Shaping a minibinder for the ribonuclease P protein component

The surface this binder covers on the ribonuclease P protein component is a hydrophobic stretch of sheet and neighbouring helix, bordered by positively charged side chains. All structures and binding outcomes here come from computation, not measurement.

Target sequence: MASRQNADSPDKPEDASAAQAAQSQTAECASGLLDYDALLAGETFPKALRLRKPGEFRHVFANATRFANRHWTFLVRENGLPIPRMGLAIARKQAGKAHDRNRIKRIARECFRKQKRALVGYDIVILARQGVADVDNATLVRSFEHLVRKIRKHFQTKDTQ

Starting binder: QNAEDEFSRAFDAFDEAIDALKERLESSGENDPRLRRALAELQESMGDFYIRFFEENFEIEFD

In silico complex, binder last:
């Protein structure tokens, strides 16, 4: 099947019928019918799972529940969506070396991608705490997973009450 | 170091104030419009405070 995208914009003469069909398919996609199963599939990190704008971070900050351990702080807010979303903030002083900052970012994103299904329904701003640059990857991963379990237990308990 | 401590103290103070307003609203039968407005304004203030706080003290990833 040929892609309707490549036929729509540049193919005006053949488009009397194809333009109408492509407009309908484009309008259906543009109407926001996201494929949530695809967004949650595997261990990908598509843009739909990211907090990207200051307003989205501000929204979390306005009514977050805080979960923290030695390495991480998560600010968590229910989002009412069938997907999780993640944002990341690293203290400027903590990020004194660029490679340390990039390593911490990769670990947080990798852990989130692998934990997506466990975090459905939450917007999460992740803070790396002071000193994480000196901690090995396996420890940071176990620490991240620890907070994911705390989040699930916390909101599961509220649901049963 | 100081930013992390300031973050925590401010968060605790906002949480305490928000919880107090929620309790007062619940006791009033959840229909006091002044309490509802005060709660919403406090939550908006928390959001405003932390977005500026993070812009000043943290590198936020908008990717």
């Amino acid at each position: 099947m040929a892609s309707r995208q490549n036929a729509d914009s540049p193919d005006k003469p053949e488009d009397a019928s194809a333009a109408q069909a492509a407009q309908s398919q484009t309008a259906e996609c543009a109407s926001g019918l996201l494929d949530y199963d695809a967004l949650l599939a595997g261990e990908t990190f598509p843009k739909a799972l990211r907090l990207r704008k200051p307003g989205e971070f501000r929204h979390v900050f306005a009514n977050a529940t805080r979960f923290a351990n030695r390495h991480w702080t998560f600010l968590v807010r229910e989002n009412g969506l069938p997907i999780p979303r993640m944002g990341l903030a690293i203290a400027r002083k903590q990020a004194g070396k660029a490679h340390d900052r990039n390593r911490i970012k990769r670990i947080a994103r990798e852990c989130f991608r692998k934990q997506k299904r466990a975090l459905v329904g939450y917007d999460i701003v992740i803070l790396a705490r002071q000193g994480v640059a000196d901690v090995d990857n396996a420890t940071l991963v176990r620490s991240f997973e620890h907070l994911v379990r705390k989040i699930r237990k916390h909101f599961q308990t509220k649901d049963t009450q | 170091q100081n930013a992390e401590d300031e973050f925590s103290r401010a968060f605790d103070a906002f949480d305490e104030a928000i919880d107090a307003l929620k309790e007062r609203l619940e006791s009033s039968g959840e229909n006091d419009p002044r309490l509802r407005r005060a709660l919403a304004e406090l939550q908006e203030s928390m959001g405003d405070f932390y977005i500026r706080f993070f812009e000043e003290n943290f590198e936020i990833e908008f990717d």

The 63-residue binder meets this surface with two helices and a short strand. Its F7, F11, F54 and F58 face hydrophobic target residues, while its E59 and E61 pair backbone to backbone with the target's I90 and L88.

Trial 1. Would dropping the variant with Y50L, E55D and F58Q mean missing a better predicted binder?

Result: No, predicted binding declines sharply, and no reliable bound arrangement emerges. Binder Y50 had touched target F61, E55 had a backbone hydrogen bond to target R92, and F58 had covered target A89, I90, A91 and L127. Polar glutamine plausibly suits that greasy patch poorly, though no swap is isolated.

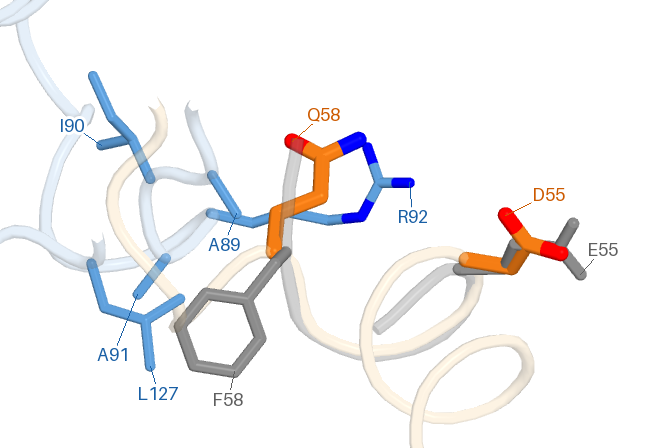
F58Q and E55D, laid onto the earlier pose, with old side chains gray, new ones orange, and target A89, I90, A91, R92 and L127 blue. These views use one predicted model apiece and draw its polar contacts as dashes; the discussion ignores those that don't recur across predictions.

Trial 2. Do E4L, E44Q and F62L improve predicted binding?

Result: No, they make it far worse, and the binder cannot be placed with confidence. The swaps remove the acids that paired with target R129 and R58, and shrink the side chain lying against target P54 and F57. Their effects cannot be separated here.

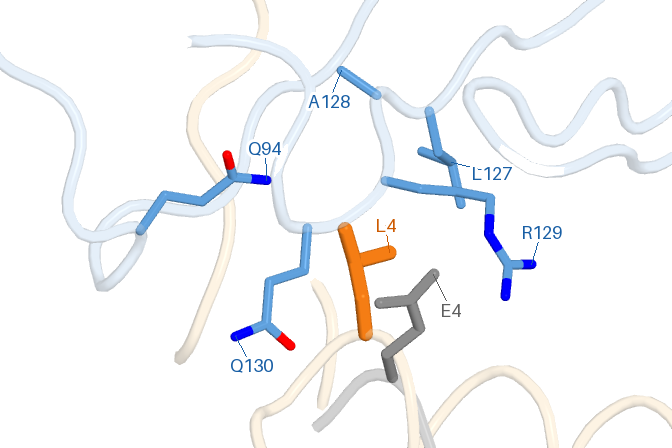
E4L near target L127, R129 and Q130.

Trial 3. Can you tell whether E4R, Q43E and E44Q damage the interface?

Result: Yes, binding is predicted to suffer greatly, with no dependable pose. Binder Q43 had only grazed the target, while E4 and E44 had both formed salt bridges. An arginine at binder position 4 may repel target R129.

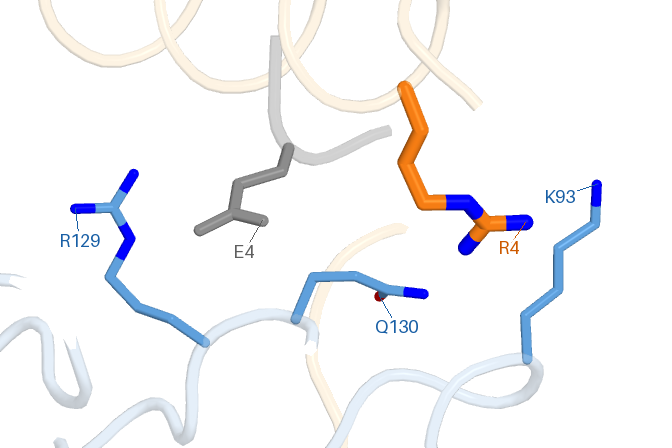
E4R, laid onto the earlier pose, near target K93, R129 and Q130.

Trial 4. Do K22Q, D48E and E56T hurt or help?

Result: They hurt predicted binding. Binder positions 22 and 56 make little contact before or after. The longer E48 keeps the salt bridge to target R58, but binder E44 loses its bonds to that arginine, which may or may not account for the decline.

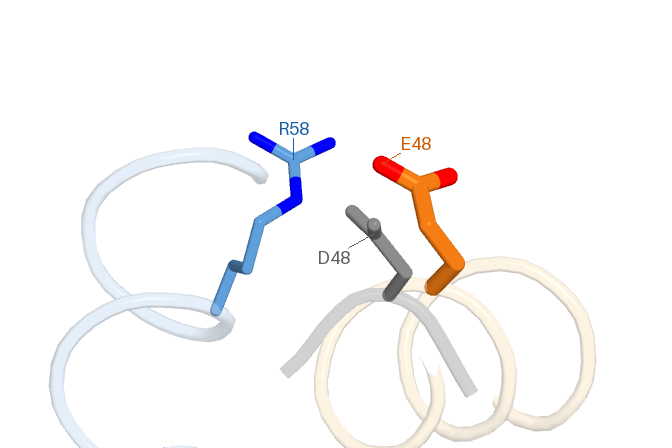
D48E beside target R58.

Trial 5. Does predicted binding get worse or better with F7L and Q43S?

Result: Much worse, most likely, and the binder's placement becomes uncertain. Binder Q43 was peripheral, whereas F7 rested against target L75 and L127. Leucine is also hydrophobic, but may not fill the space as the flat ring does.

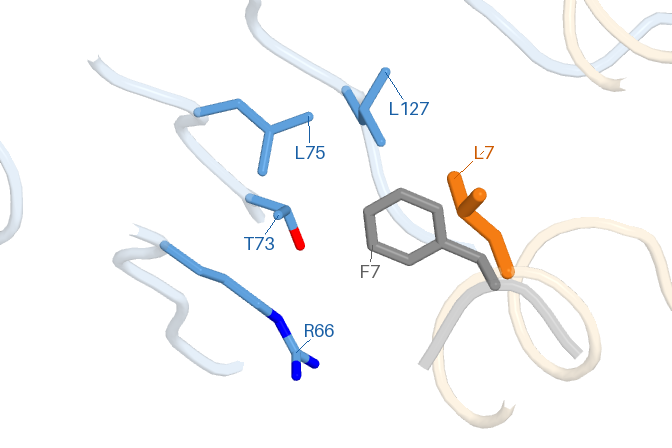
F7L near target T73, L75 and L127.

Trial 6. Is the variant with F7Y, K22N and G47D a poorer predicted binder than the best design so far?

Result: Yes, it is predicted to be far poorer, with no trustworthy pose to inspect. Tyrosine adds a hydroxyl near hydrophobic target L75 and L127. Aspartate adds bulk and charge where glycine skimmed target R58, F61 and A62. Either could interfere.

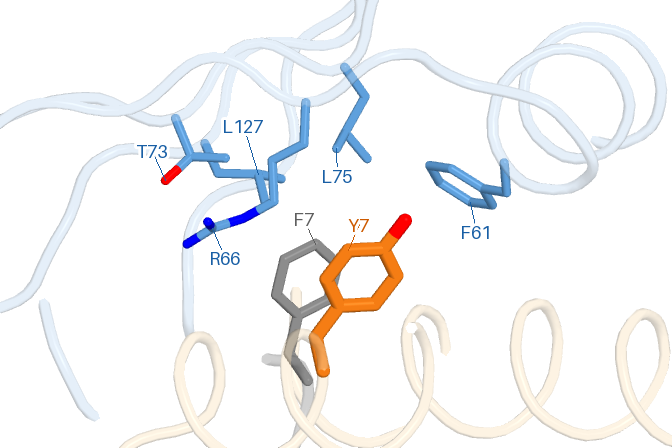
F7Y near target F61, L75 and L127.

Trial 7. Would setting aside F11V and F62H mean missing a better predicted binder?

Result: No, modelled binding falls steeply. Valine still touches target R66 but no longer reaches its A64 or L75. Histidine leaves the target patch of R52, K53, P54 and F57, making a backbone hydrogen bond to target R109 instead. Lost hydrophobic contact at both sites is a likely cause.

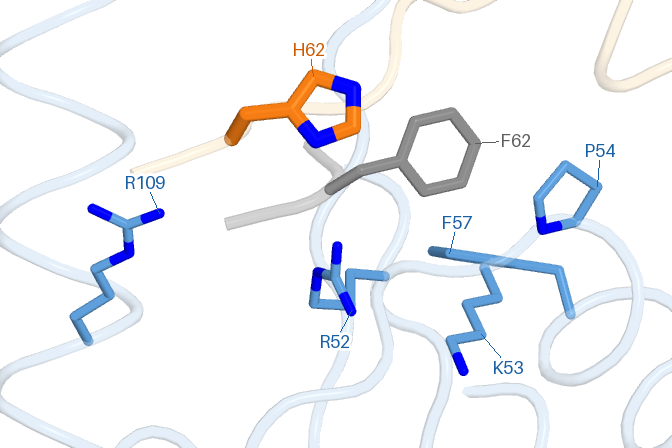
F62H with target R52, P54, F57 and R109.

Trial 8. Do I60L and F62L improve predicted binding?

Result: Yes, and both swaps are carried forward. Binder L60 keeps target F57 and also reaches target A89, perhaps giving a snugger fit, while L62 retains the ring's partners. Binder D63 shifts from target R50 and R109 to target R52. F62L alone therefore seems an unlikely explanation for trial 2.

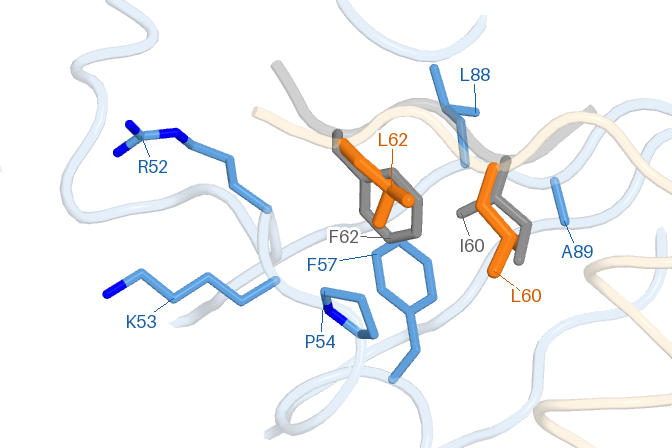
I60L and F62L with target R52, P54, F57 and A89.

Trial 9. Would you say E16R, Q43E and E59D damage the interface?

Result: Yes, binding is expected to suffer. Binder position 16 stays clear of the target, and position 43 loses a hydrogen bond to target N63. The shorter D59 keeps its backbone pairing but trades salt bridges with target R101 and K105 for a bridge to target R92, possibly a poor exchange.

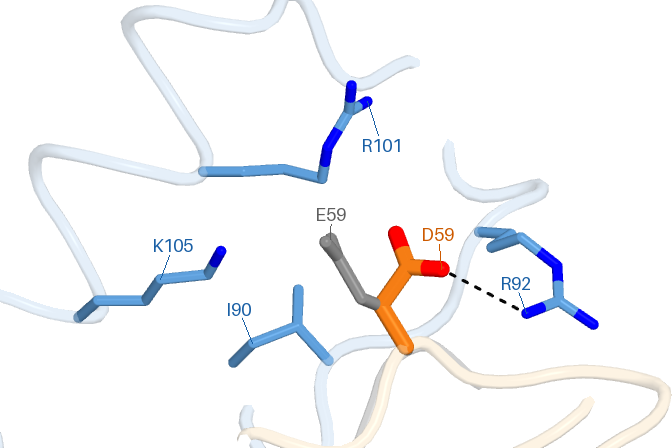
E59D with target I90, R92, R101 and K105.

Trial 10. Do E44R, I51Y and F54S hurt or help?

Result: They hurt computed binding. Binder R44 loses hold of the like-charged target R58, and little S54 gives up target A89 and L127. Binder Y51 adds contact with target F57, but any benefit appears to be outweighed.

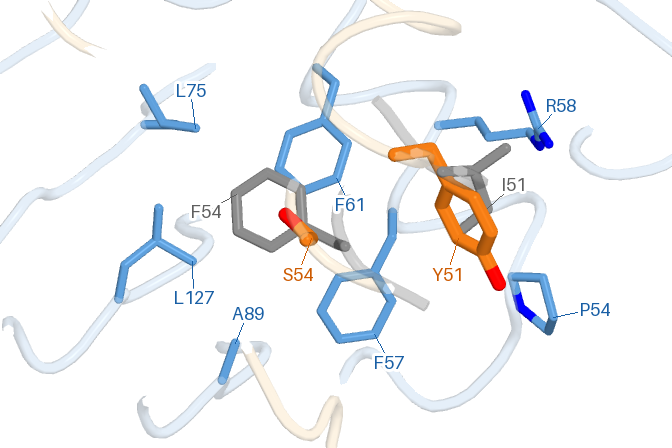
I51Y and F54S with target F57, F61, A89 and L127.

Trial 11. Does predicted binding get worse or better with Y50L, I51F and E56R?

Result: Better, most likely, and this becomes the best design so far. Binder F51 adds target F57 to its contacts with target P54, R58 and F61. Binder L50 still meets target F61, and R56 only brushes target R92. A new ring among the target's aromatics is a plausible, though unisolated, cause. The gain comes despite binder E44 losing its bonds to target R58, so those look dispensable.

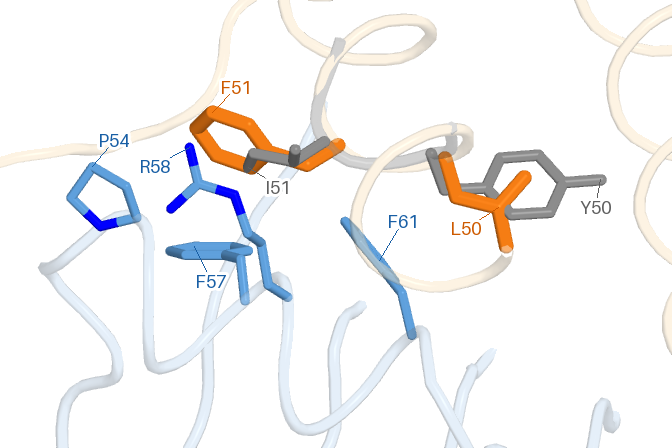
I51F and Y50L with target P54, F57, R58 and F61.

Trial 12. Is the variant with F11Y and D12E a poorer predicted binder than the best design so far?

Result: No, it is predicted to be about equivalent, and the swaps are not kept. Binder Y11 holds its ring against target L75 and hydrogen bonds to the target backbone at A64 and R66, while binder E12 preserves the salt bridge to target R66. The added hydrogen bonds bring no evident gain.

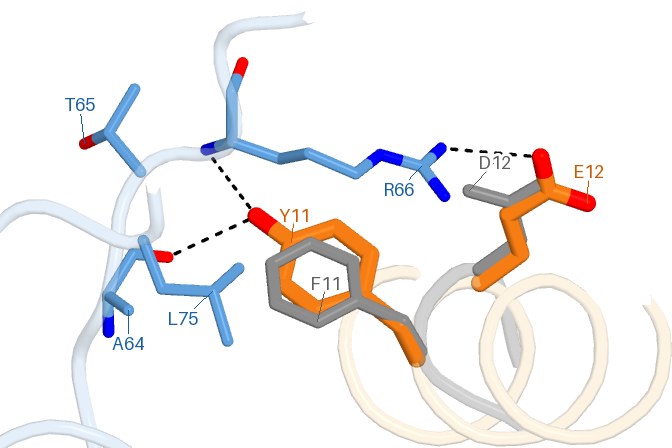
F11Y and D12E with target A64, R66 and L75.

Trial 13. Would discarding F7Y and F58I mean missing a better predicted binder?

Result: No, expected binding drops a long way. Binder I58 stays on target A89, I90 and A91 but falls short of target L127, which binder Y7 now touches. The missing ring or the added hydroxyl may be costly, though these modest contact changes hardly explain so large a fall.

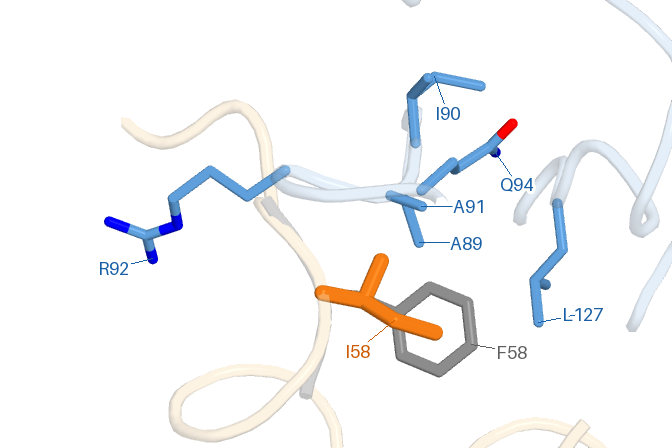
F58I with target A89, I90, A91 and L127.

Trial 14. Do L60V and E61D improve predicted binding?

Result: Yes, and both swaps join the best design so far. Binder V60 keeps target F57 but releases target A89. Binder D61 retains its backbone pairing with target L88 and its salt bridge to target R109, and now touches target K105 without a bridge. Farther off, binder E4 gains a hydrogen bond to target T73. The local contacts offer no clear reason for the improvement.

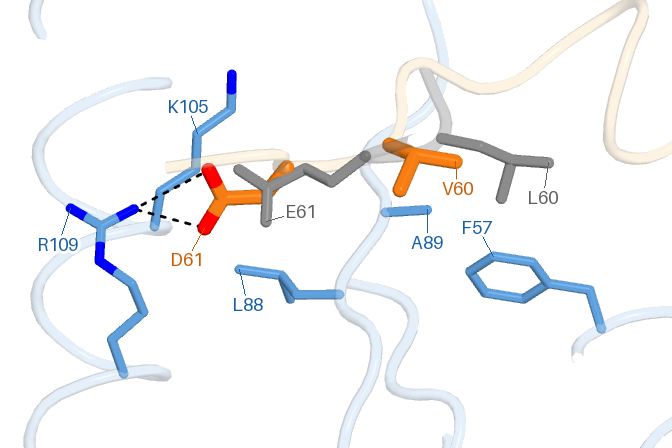
L60V and E61D with target F57, L88, K105 and R109.

Trial 15. Can you tell whether F7M and E59D damage the interface?

Result: Yes, modelled binding suffers badly. Methionine keeps target L127 but loses target F61 and L75, while aspartate loses the salt bridge to target K105. Both poorer packing and reduced charge pairing may contribute.

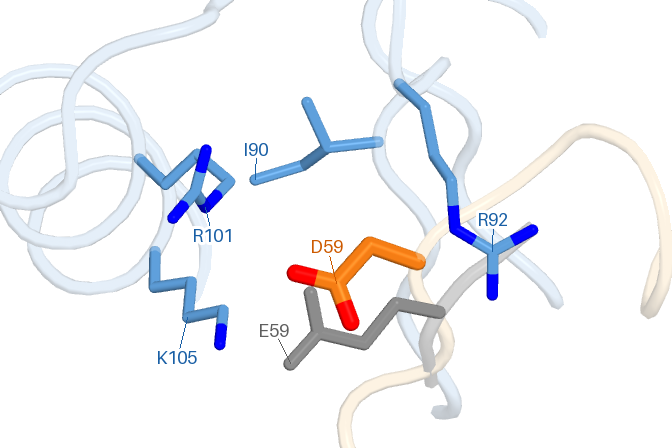
E59D beside target I90, R101 and K105.

Trial 16. Do E4L, Q43E and E59D hurt or help?

Result: They hurt predicted binding severely. Binder L4 still lies against target R129 but can neither pair with its charge nor hydrogen bond to target T73, and binder D5 loses its own bridge to that arginine. Binder E43 remains marginal and D59 keeps its partners this time, which points tentatively to the missing acid at position 4.

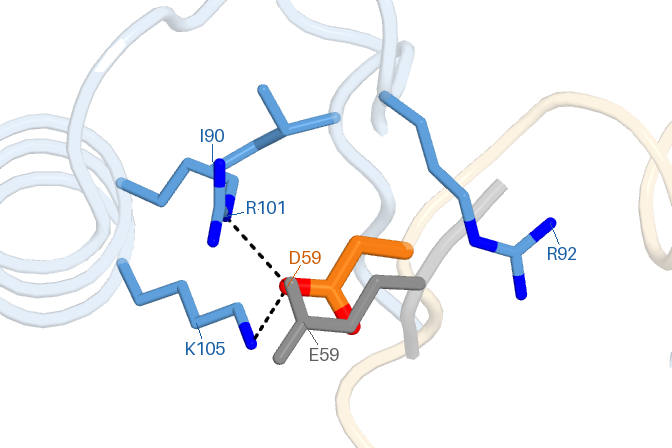
E59D among target I90, R92, R101 and K105.

The best design overall comes from trial 14 and is predicted to bind far better than the start, with a confidently modelled interface. Relative to the start, it carries Y50L, I51F, E56R, I60V, E61D and F62L.

Final binder: QNAEDEFSRAFDAFDEAIDALKERLESSGENDPRLRRALAELQESMGDFLFRFFERNFEVDLD

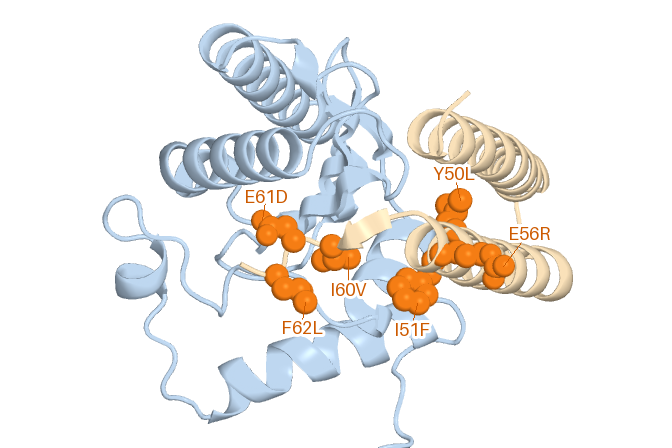
The final complex, with the target pale blue, the binder pale orange and the changed side chains as orange spheres.

What does this target want from a binder? Since the swaps always come in groups, each preference is an inference. The predictions favor an aromatic core, with binder F7, F51, F54 and F58 covering target F57, F61, L75, A89 and L127, and either phenylalanine or tyrosine at binder position 11. They also favor backbone pairing with target L88 and I90, and acids facing the basic rim: binder E4 at target R129, E59 at target R101 and K105, D61 at target R109, D48 at target R58, and aspartate or glutamate at position 12 for target R66. Smaller hydrophobic side chains suffice at binder positions 50, 60 and 62.

The binder changes to avoid are those seen only in designs with poorer predictions, chiefly replacing F7 (even with tyrosine), removing the rings at 11, 54 or 58, giving up the acid at 4, and shortening E59.